Reshaping an antibody Fv against a FeoA family protein from Ezakiella

A leucine, set between a proline and a glycine in a loop, was the landmark of this site on the Ezakiella FeoA family protein. The binder was an antibody Fv with heavy and light variable domains. Every structure and every effect on binding described here was predicted by computer rather than measured.

Target sequence: MRTIEDLKINETATVKKLHGDTAVKKHIMDMGITKGTDVTLVKVAPLGDPMELRVRGYELSIRAAEAKKIEIE

Starting binder: VH: QVQLQQSGAEVKKPGESLKISCEASGYTFTDDYIGWVRQMPGKGLEWMGIIDPEFDDPRYSPPFQGQVTITADRSITTAYLEWSSLKASDTAMYYCARVVYTEDELAYDPWGQGTLVTVSS VL: DIQMTQSPDSLAVSLGERATINCESSQTLLYSDDNKNPLAWYQQKPGQPPKLLISWASTRASGVPDRFSGSGSGTSFTLTISSLQAEDVAVYYCQQLYGRPLTFGQGTRLEIK

Here is the predicted structure of the unmutated complex.
Amino acid sequence: MRTIEDLKINETATVKKLHGDTAVKKHIMDMGITKGTDVTLVKVAPLGDPMELRVRGYELSIRAAEAKKIEIE
Amino acid sequence: QVQLQQSGAEVKKPGESLKISCEASGYTFTDDYIGWVRQMPGKGLEWMGIIDPEFDDPRYSPPFQGQVTITADRSITTAYLEWSSLKASDTAMYYCARVVYTEDELAYDPWGQGTLVTVSS
Amino acid sequence: DIQMTQSPDSLAVSLGERATINCESSQTLLYSDDNKNPLAWYQQKPGQPPKLLISWASTRASGVPDRFSGSGSGTSFTLTISSLQAEDVAVYYCQQLYGRPLTFGQGTRLEIK
Repeated sequence: MRTIEDLKINETATVKKLHGDTAVKKHIMDMGITKGTDVTLVKVAPLGDPMELRVRGYELSIRAAEAKKIEIE
Repeated sequence: QVQLQQSGAEVKKPGESLKISCEASGYTFTDDYIGWVRQMPGKGLEWMGIIDPEFDDPRYSPPFQGQVTITADRSITTAYLEWSSLKASDTAMYYCARVVYTEDELAYDPWGQGTLVTVSS
Repeated sequence: DIQMTQSPDSLAVSLGERATINCESSQTLLYSDDNKNPLAWYQQKPGQPPKLLISWASTRASGVPDRFSGSGSGTSFTLTISSLQAEDVAVYYCQQLYGRPLTFGQGTRLEIK
């Protein structure tokens, strides 16, 4: 399974599926990340966490633990 | 003052289980990663893995993946390193350390005092 | 995975003289966004845990004497002790915190000549 955590810098991929319990999925969706959304990895902080994504023209910061729950095509 | 207090030295036999602890104090436990580092007798420092206590979410160095388990208990601000079946080659000093990540500092600071694990027949 | 290689493996330096320890990474540690290198240096004396000396390649930790300095960028980093003191006898390690696994150099043993 490939997730957002596996993206390389400047790579764009399409969200295939959200994993985790209902609260986790709701949190991810509240950030604007749903099935079919294109996400681009902009940069990664030291330690590999957090990760900065570009989503729907907006930049947001995501934790590695959250990124691993977001499967990509 | 930030402190990491590790559990005491252990003498074990091959095949036994072991769980050693690293109790953190003086900061918000869920703010910073805790790392585990092995030092075999007379050898250098080996990065074993880290855990994000906020999510109880460990990451391992490849040689240690599947060999140990790193966990955290937020209710007692404690991280753990666990073996289900010790080998003689697990004889080493084990350190925990807090990952500090600020504009002025990115490093392991402080380190625990170490836990000596001796595995022999 | 990023490999960290220190040189030399050991050295002997006279009291009051300069000691230089090198650390090389297998890939760049430089973040182009802020020109920072996530590299730390540690000192370990016998029977003690490691102690932080330098973070961000060049920033001295609180309480560390001025004779310790870090420099370098990208793939090549240096720890310098400008005037060696007897209490500086230790093993020194670099560590990269660019990405997991957060690897250490193999260590450099420093002795008084």

Numbering runs sequentially along each chain, and binder residues are labelled heavy or light. At the outset, both chains gathered around target Pro46 and Leu47, while heavy CDR-H2 faced target Arg63 and the helical residues Glu5, Ala65 and Lys68. Each candidate was built from, and compared with, the current lead.

1. The first candidate combined heavy p.Glu54Leu, p.Phe55Tyr and p.Asp57Tyr in CDR-H2 with heavy p.Tyr101Gln in CDR-H3. Heavy Glu54 and Asp57 had formed salt bridges with target Arg63 and Lys68 respectively, heavy Phe55 had rested on target Arg63 and Ala65, and heavy Tyr101 on target Pro46. Once these swaps were introduced, the predicted interaction strengthened, and this became the current lead.

Heavy Leu54 lay against target Arg63, and heavy Tyr55 added a hydrogen bond to target Glu66. Heavy Tyr57 covered target Ala64, Ala65 and Lys68 and hydrogen-bonded to target Glu5. Heavy Gln101 bonded to the backbone of target Asp49, whose side chain now paired with heavy Arg59. Broader packing and new polar contacts may have outweighed the lost salt bridges, though no single swap could be credited.

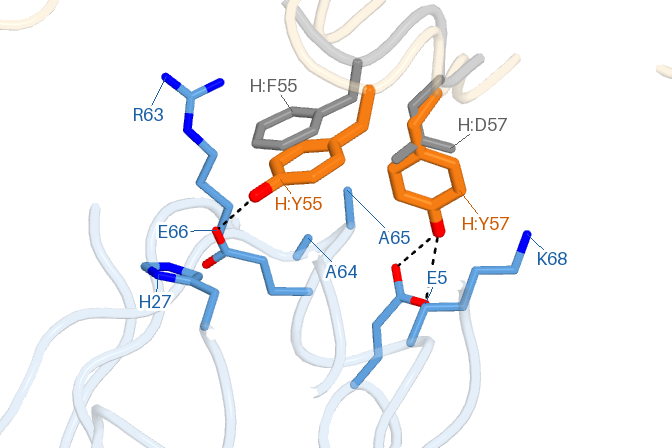
Heavy p.Phe55Tyr and p.Asp57Tyr near target Glu5, Arg63, Ala65, Glu66 and Lys68, with old side chains gray, new ones orange and target residues blue. Each close-up shows one of several predicted models, with close polar atoms joined by dashes; the text counts only contacts that most of the models share.

2. Heavy p.Asp52Glu lengthened a CDR-H2 residue that lay against target Arg63 and formed a salt bridge with it. After this swap, the binder was predicted to bind far more loosely, and the lead stayed. No reliable bound arrangement emerged. Since the charge was unchanged, the extra methylene probably did not fit.

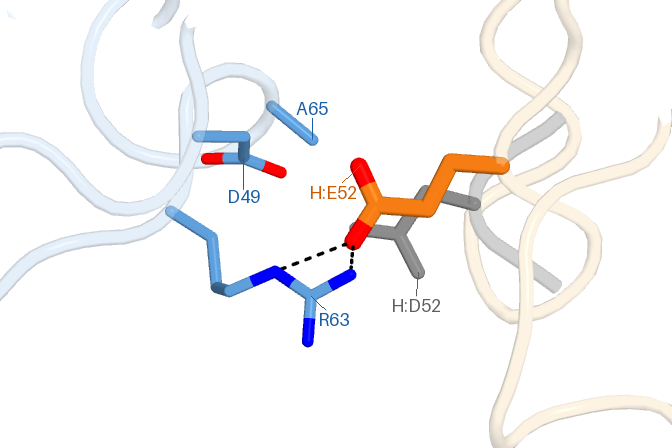
Heavy p.Asp52Glu beside target Asp49, Arg63 and Ala65.

3. Heavy p.Tyr57His was paired with light p.Tyr98Trp in CDR-L3. Heavy Tyr57 had spanned target Glu5, Ala64, Ala65 and Lys68, whereas light Tyr98 only grazed target Pro46 and Leu47. When these swaps were applied, modelled binding weakened, and they were dropped. Heavy His57 kept target Ala65 and hydrogen-bonded to target Lys68 but lost target Glu5 and Ala64, while light Trp98 remained peripheral. The histidine's shorter reach was a plausible cause.

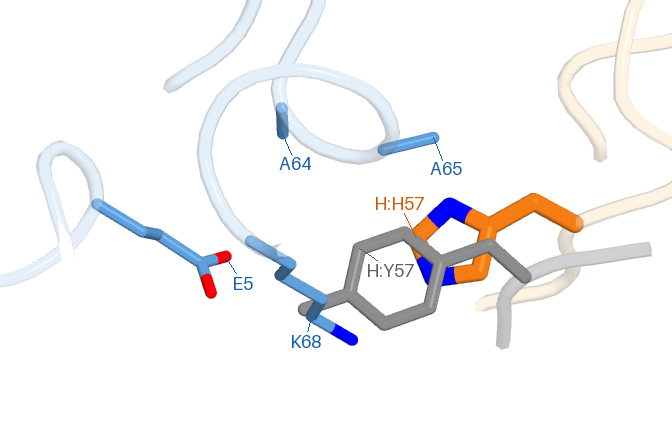
Heavy p.Tyr57His with target Glu5, Ala64, Ala65 and Lys68.

4. Heavy p.Tyr33Phe removed the hydroxyl from a CDR-H1 residue that both leaned on and hydrogen-bonded to target Asp49. Carrying this swap, the binder was predicted to bind better than the current lead, and replaced it. The ring still touched target Asp49, but without the bond. Perhaps that bond had not repaid the cost of shedding water, although the contacts alone did not explain the gain.

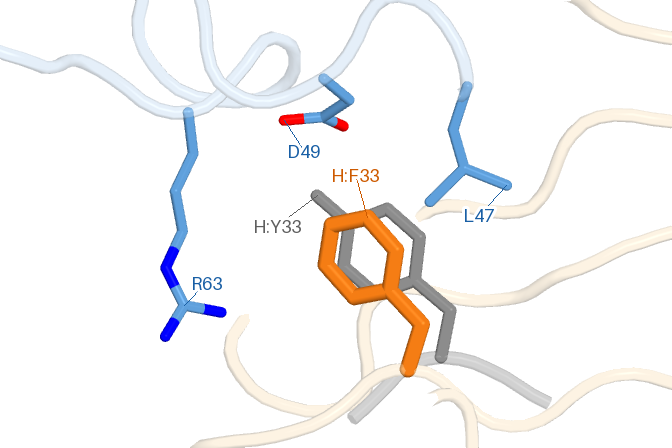
Heavy p.Tyr33Phe with target Leu47, Asp49 and Arg63.

5. Heavy p.Ile50Gln altered a CDR-H2 residue that just brushed target Leu47. Its computed effect on binding was a probable impairment, so the lead was kept. The glutamine made equally little contact, but heavy Arg59 switched from target Asp49 to Glu5, and heavy Gln101 lost its bond to the target Asp49 backbone. The isoleucine may have helped position its neighbours.

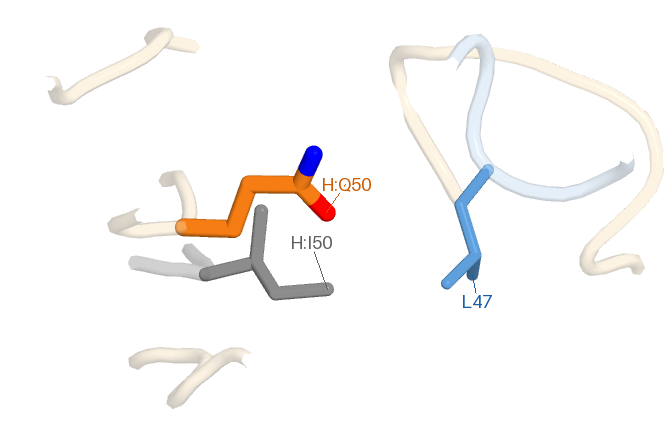
Heavy p.Ile50Gln beside target Leu47.

6. Heavy p.Ile50Gln, at the edge of target Leu47, was joined by heavy p.Leu54Ile, where the leucine lay on target Arg63. Once both were introduced, the predicted interaction weakened sharply, and neither was kept. Heavy Gln50 bonded to the target Leu47 backbone, but heavy Arg59 again left target Asp49. Heavy Ile54 still touched target Arg63, which nevertheless lost its hydrogen bond to the heavy Thr30 backbone and its packing with heavy Asp52. The drop exceeded that from the glutamine alone, suggesting that isoleucine's branching disturbed the fit around the arginine.

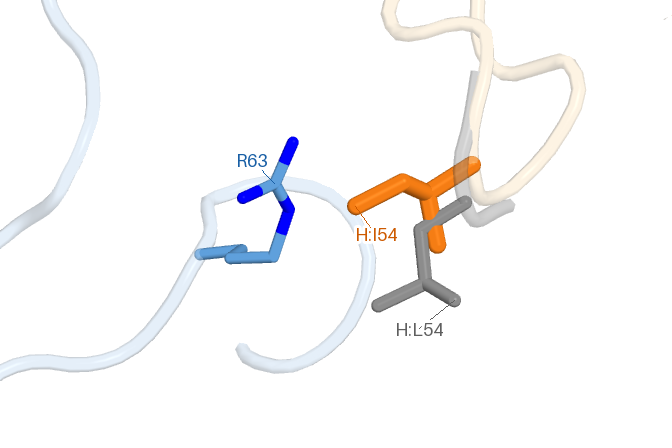
Heavy p.Leu54Ile beside target Arg63.

7. Light p.Leu102Met changed a CDR-L3 residue resting against target Leu47. After this swap, the binder was expected to bind about as before, and the lead stayed. Methionine kept the contact, apparently serving as an equivalent nonpolar partner.

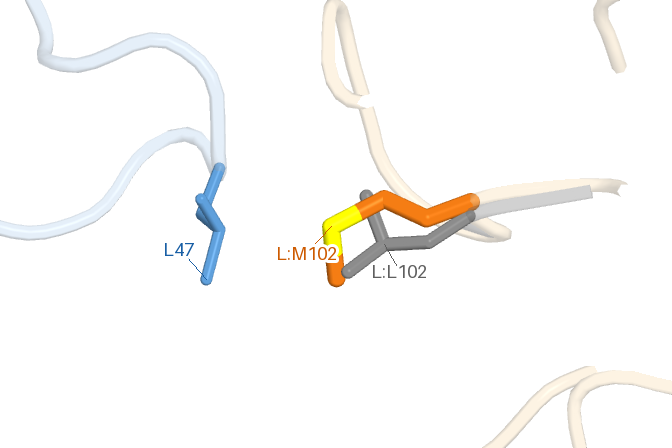
Light p.Leu102Met beside target Leu47.

8. This candidate carried heavy p.Asp31Ala, p.Phe33Val and p.Gln101Met with light p.Arg100Ser. Heavy Asp31 had grazed target Arg63, and heavy Phe33 had leaned on target Asp49. Heavy Gln101 and light Arg100, in CDR-L3, had bonded to the backbone of target Asp49 and Leu47 respectively. When the swaps were applied, modelled binding weakened greatly, and they were discarded. The complex could not be placed with confidence. Removing several supports of one target loop may have been too much, but the blame could not be divided.

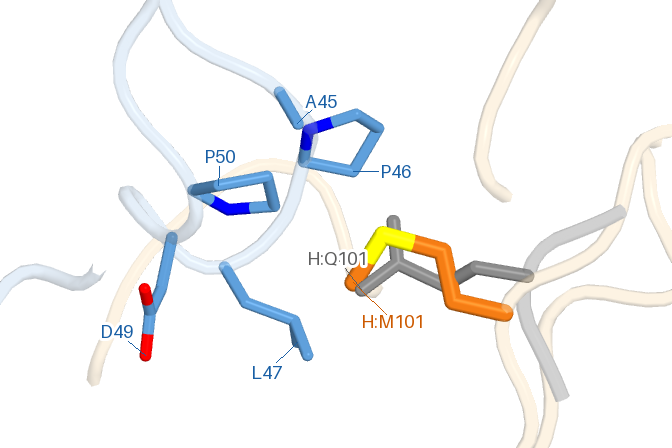
Heavy p.Gln101Met with target Pro46, Leu47, Asp49 and Pro50.

9. Heavy p.Arg59Tyr replaced the CDR-H2 salt-bridge partner of target Asp49, and light p.Tyr98Trp enlarged the ring bordering target Pro46 and Leu47. Carrying both, the binder was predicted to bind worse than the current lead, which stayed. Neither new ring made much contact, and heavy Tyr57 lost target Glu5 and Ala64. The missing charge pair was a likely cause, though the tryptophan, shared with candidate 3, might have contributed to both declines.

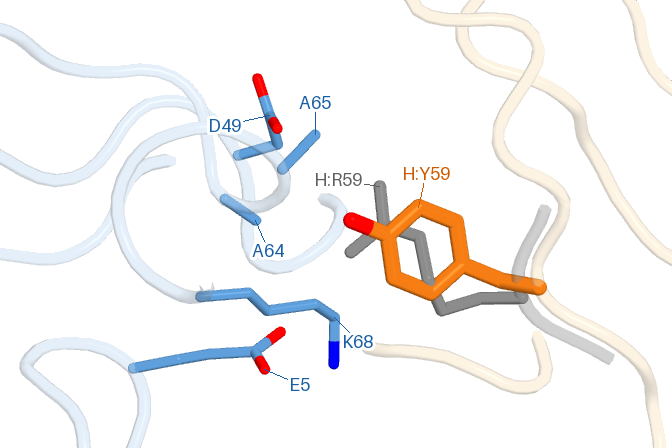
Heavy p.Arg59Tyr with target Glu5, Asp49, Ala64, Ala65 and Lys68.

10. Heavy p.Asp52Glu, at the salt bridge to target Arg63, was combined with light p.Tyr31Trp, where a CDR-L1 ring lay on target Pro46. The computed verdict on binding was a severe impairment, leaving the lead in place. No dependable model of the complex resulted. The glutamate alone had done the same earlier, so little could be learned about the tryptophan.

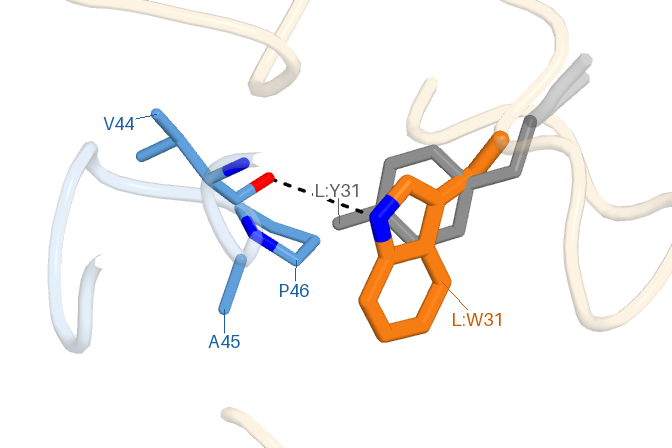
Light p.Tyr31Trp with target Val44, Ala45 and Pro46.

11. Heavy p.Tyr55Phe came with light p.Arg100Asn. The old residues had hydrogen-bonded to target Glu66 and the target Leu47 backbone respectively. Once the swaps were introduced, the predicted interaction weakened greatly, and both were set aside. Heavy Phe55 still covered target Arg63, Ala65 and Glu66 but could not form the hydrogen bond, while light Asn100 kept the backbone bond. The missing hydroxyl, the lost positive charge, or both could have been responsible.

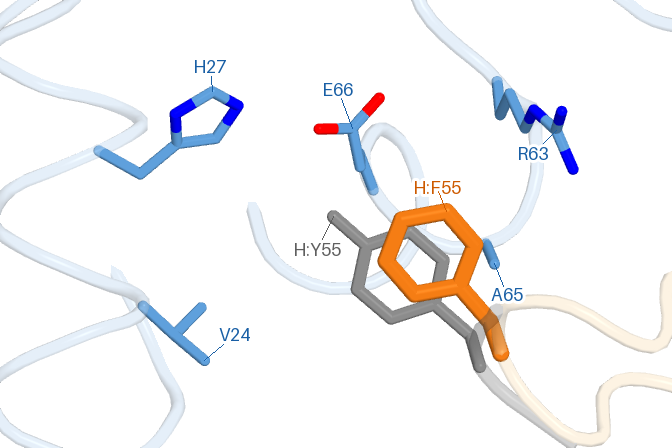
Heavy p.Tyr55Phe with target His27, Arg63, Ala65 and Glu66.

12. Light p.Asp33Tyr in CDR-L1 was paired with light p.Tyr98Leu. The aspartate had formed a salt bridge with target Lys43, and the old tyrosine had skimmed target Pro46 and Leu47. After these swaps, the binder was predicted to bind tighter and became the current lead. Light Tyr33 lay against target Lys43, light Tyr31 gained packing on target Val44, and light Leu98 only brushed target Pro46. A ring along the lysine's carbon chain may have been worth more than the charge pair, although neither swap was tested alone.

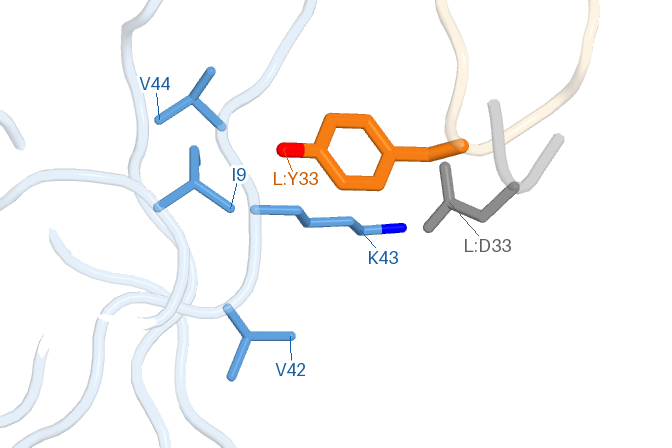
Light p.Asp33Tyr with target Ile9, Val42, Lys43 and Val44.

13. Heavy p.Asp56Asn and p.Gln101Tyr were combined with light p.Tyr33Ala and p.Arg100Lys. Heavy Asp56 had no stable target contact, and heavy Gln101 bonded to the backbone of target Leu47 and Asp49. Light Tyr33 lay on target Lys43, and light Arg100 bonded to the target Leu47 backbone. When the swaps were applied, modelled binding weakened markedly, and the lead was retained. Heavy Tyr101 rested on target Ala45 and Pro46 without the backbone bonds, while both light residues kept their partners. Those lost bonds offered one explanation, but the other swaps could also have mattered.

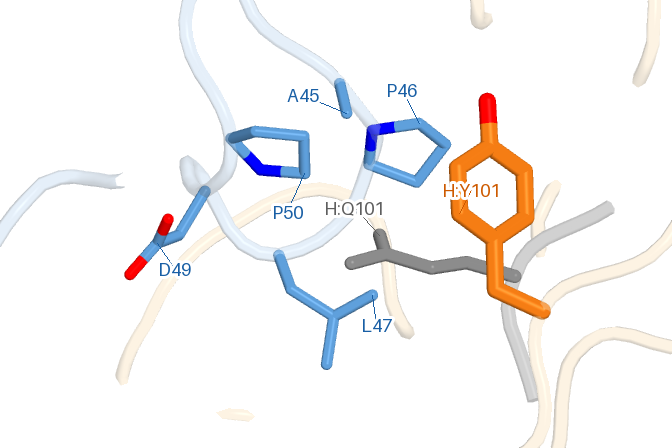
Heavy p.Gln101Tyr with target Ala45, Pro46, Leu47 and Asp49.

14. Heavy p.Ile50Gln and light p.Arg100Lys changed residues that respectively grazed target Leu47 and bonded to its backbone. Carrying them, the binder was predicted to bind far worse than the current lead, and they were dropped. Heavy Arg59 again turned from target Asp49 to Glu5, while light Lys100 preserved both charge and bond. The glutamine alone had cost less in an earlier lead, hinting that arginine's shape mattered in a way the contacts did not reveal.

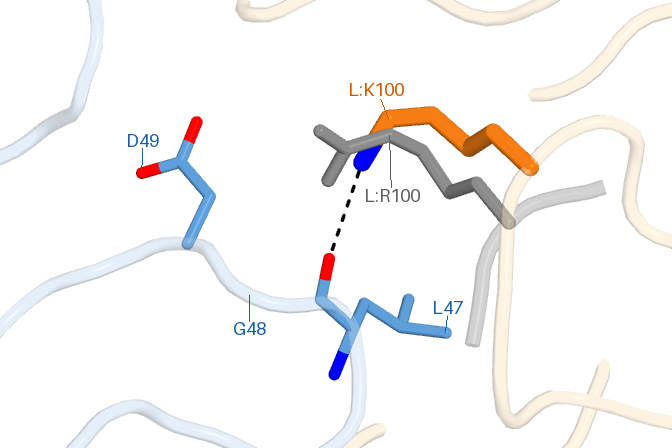
Light p.Arg100Lys with target Leu47, Gly48 and Asp49.

15. Light p.Tyr31Leu and p.Tyr33Gln replaced two CDR-L1 rings. The first had covered target Val44, Ala45 and Pro46 and bonded to the target Val44 backbone, and the second had lain on target Lys43. The predicted effect on binding was a large impairment, so the lead stood. Light Leu31 reached only target Pro46, while light Gln33 kept target Lys43 and took over the backbone bond. Heavy Tyr57 also lost its bond to target Glu5. Reduced aromatic coverage probably contributed.

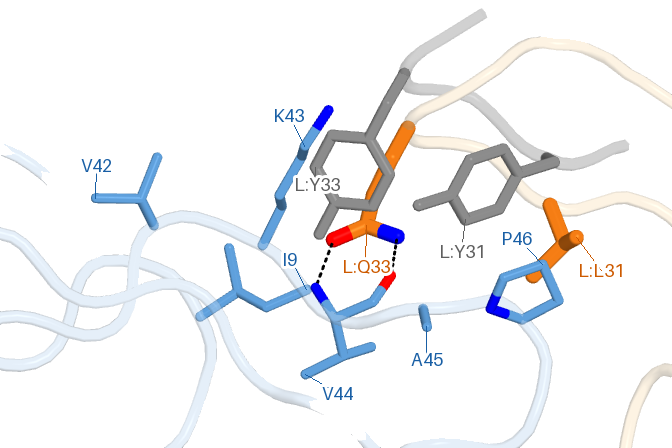
Light p.Tyr31Leu and p.Tyr33Gln with target Lys43, Val44, Ala45 and Pro46.

16. Heavy p.Ile50Gln, bordering target Leu47, was paired with light p.Thr59Asn, at a CDR-L2 position with no lasting target contact. Once both were introduced, the predicted interaction weakened, and the lead was unchanged. Light Asn59 also stayed clear of the target, while heavy Arg59 and Gln101 lost their links to target Asp49. This echoed candidate 5 and pointed to heavy Gln50 as the likely cause.

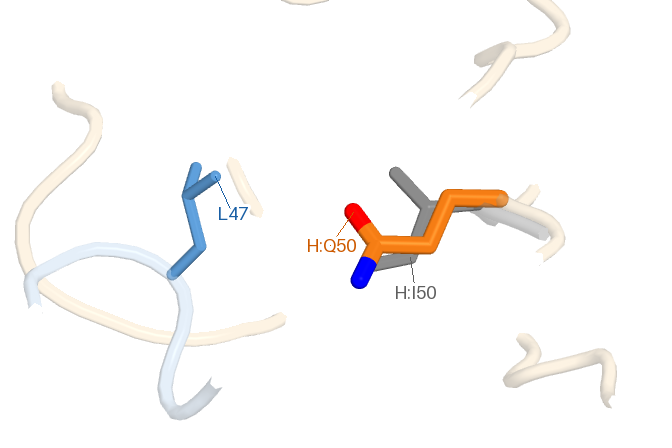
Heavy p.Ile50Gln next to target Leu47.

The best design overall was candidate 12, which also inherited the swaps of candidates 1 and 4. It was predicted to bind far better than the starting binder, and its interface was modelled with confidence.

Final binder: VH: QVQLQQSGAEVKKPGESLKISCEASGYTFTDDFIGWVRQMPGKGLEWMGIIDPLYDYPRYSPPFQGQVTITADRSITTAYLEWSSLKASDTAMYYCARVVQTEDELAYDPWGQGTLVTVSS VL: DIQMTQSPDSLAVSLGERATINCESSQTLLYSYDNKNPLAWYQQKPGQPPKLLISWASTRASGVPDRFSGSGSGTSFTLTISSLQAEDVAVYYCQQLLGRPLTFGQGTRLEIK

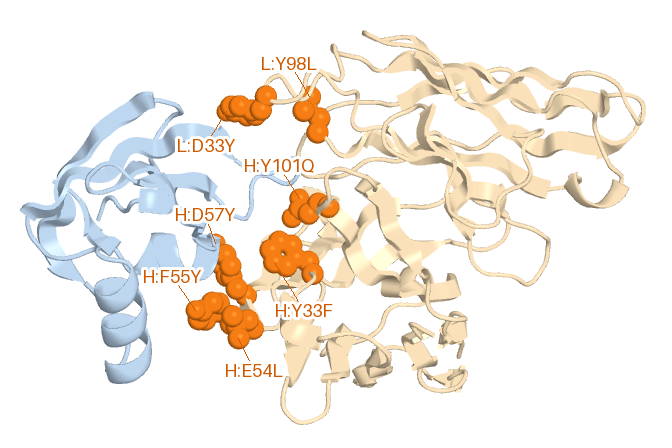
The whole final complex, with the target pale blue, the binder pale orange and side chains that differ from the start as orange spheres.

Around target Pro46 and Leu47, the predictions favored a nonpolar cradle, supplied by heavy Val99 and Leu106 and light Tyr31, Trp56 and Leu102, with methionine tolerated at the last. The best design also held this loop's backbone with heavy Gln101 and light Arg100, and met target Asp49 with heavy Phe33 and Arg59. At target Arg63, the predictions favored the short acid heavy Asp52 beside heavy Leu54. Tyrosines appeared to suit both flanks, with heavy 55 and 57 over the helical patch and light 31 and 33 along target Lys43 to Pro46.

The predictions argued most directly against glutamate at heavy 52 and glutamine at heavy 50. Isoleucine at heavy 54, tryptophan at light 98 and every replacement of light Arg100 also accompanied weaker computed binding, though only in combinations. Salt bridges to target Lys43 and Lys68 appeared dispensable when a tyrosine lay against the lysine instead.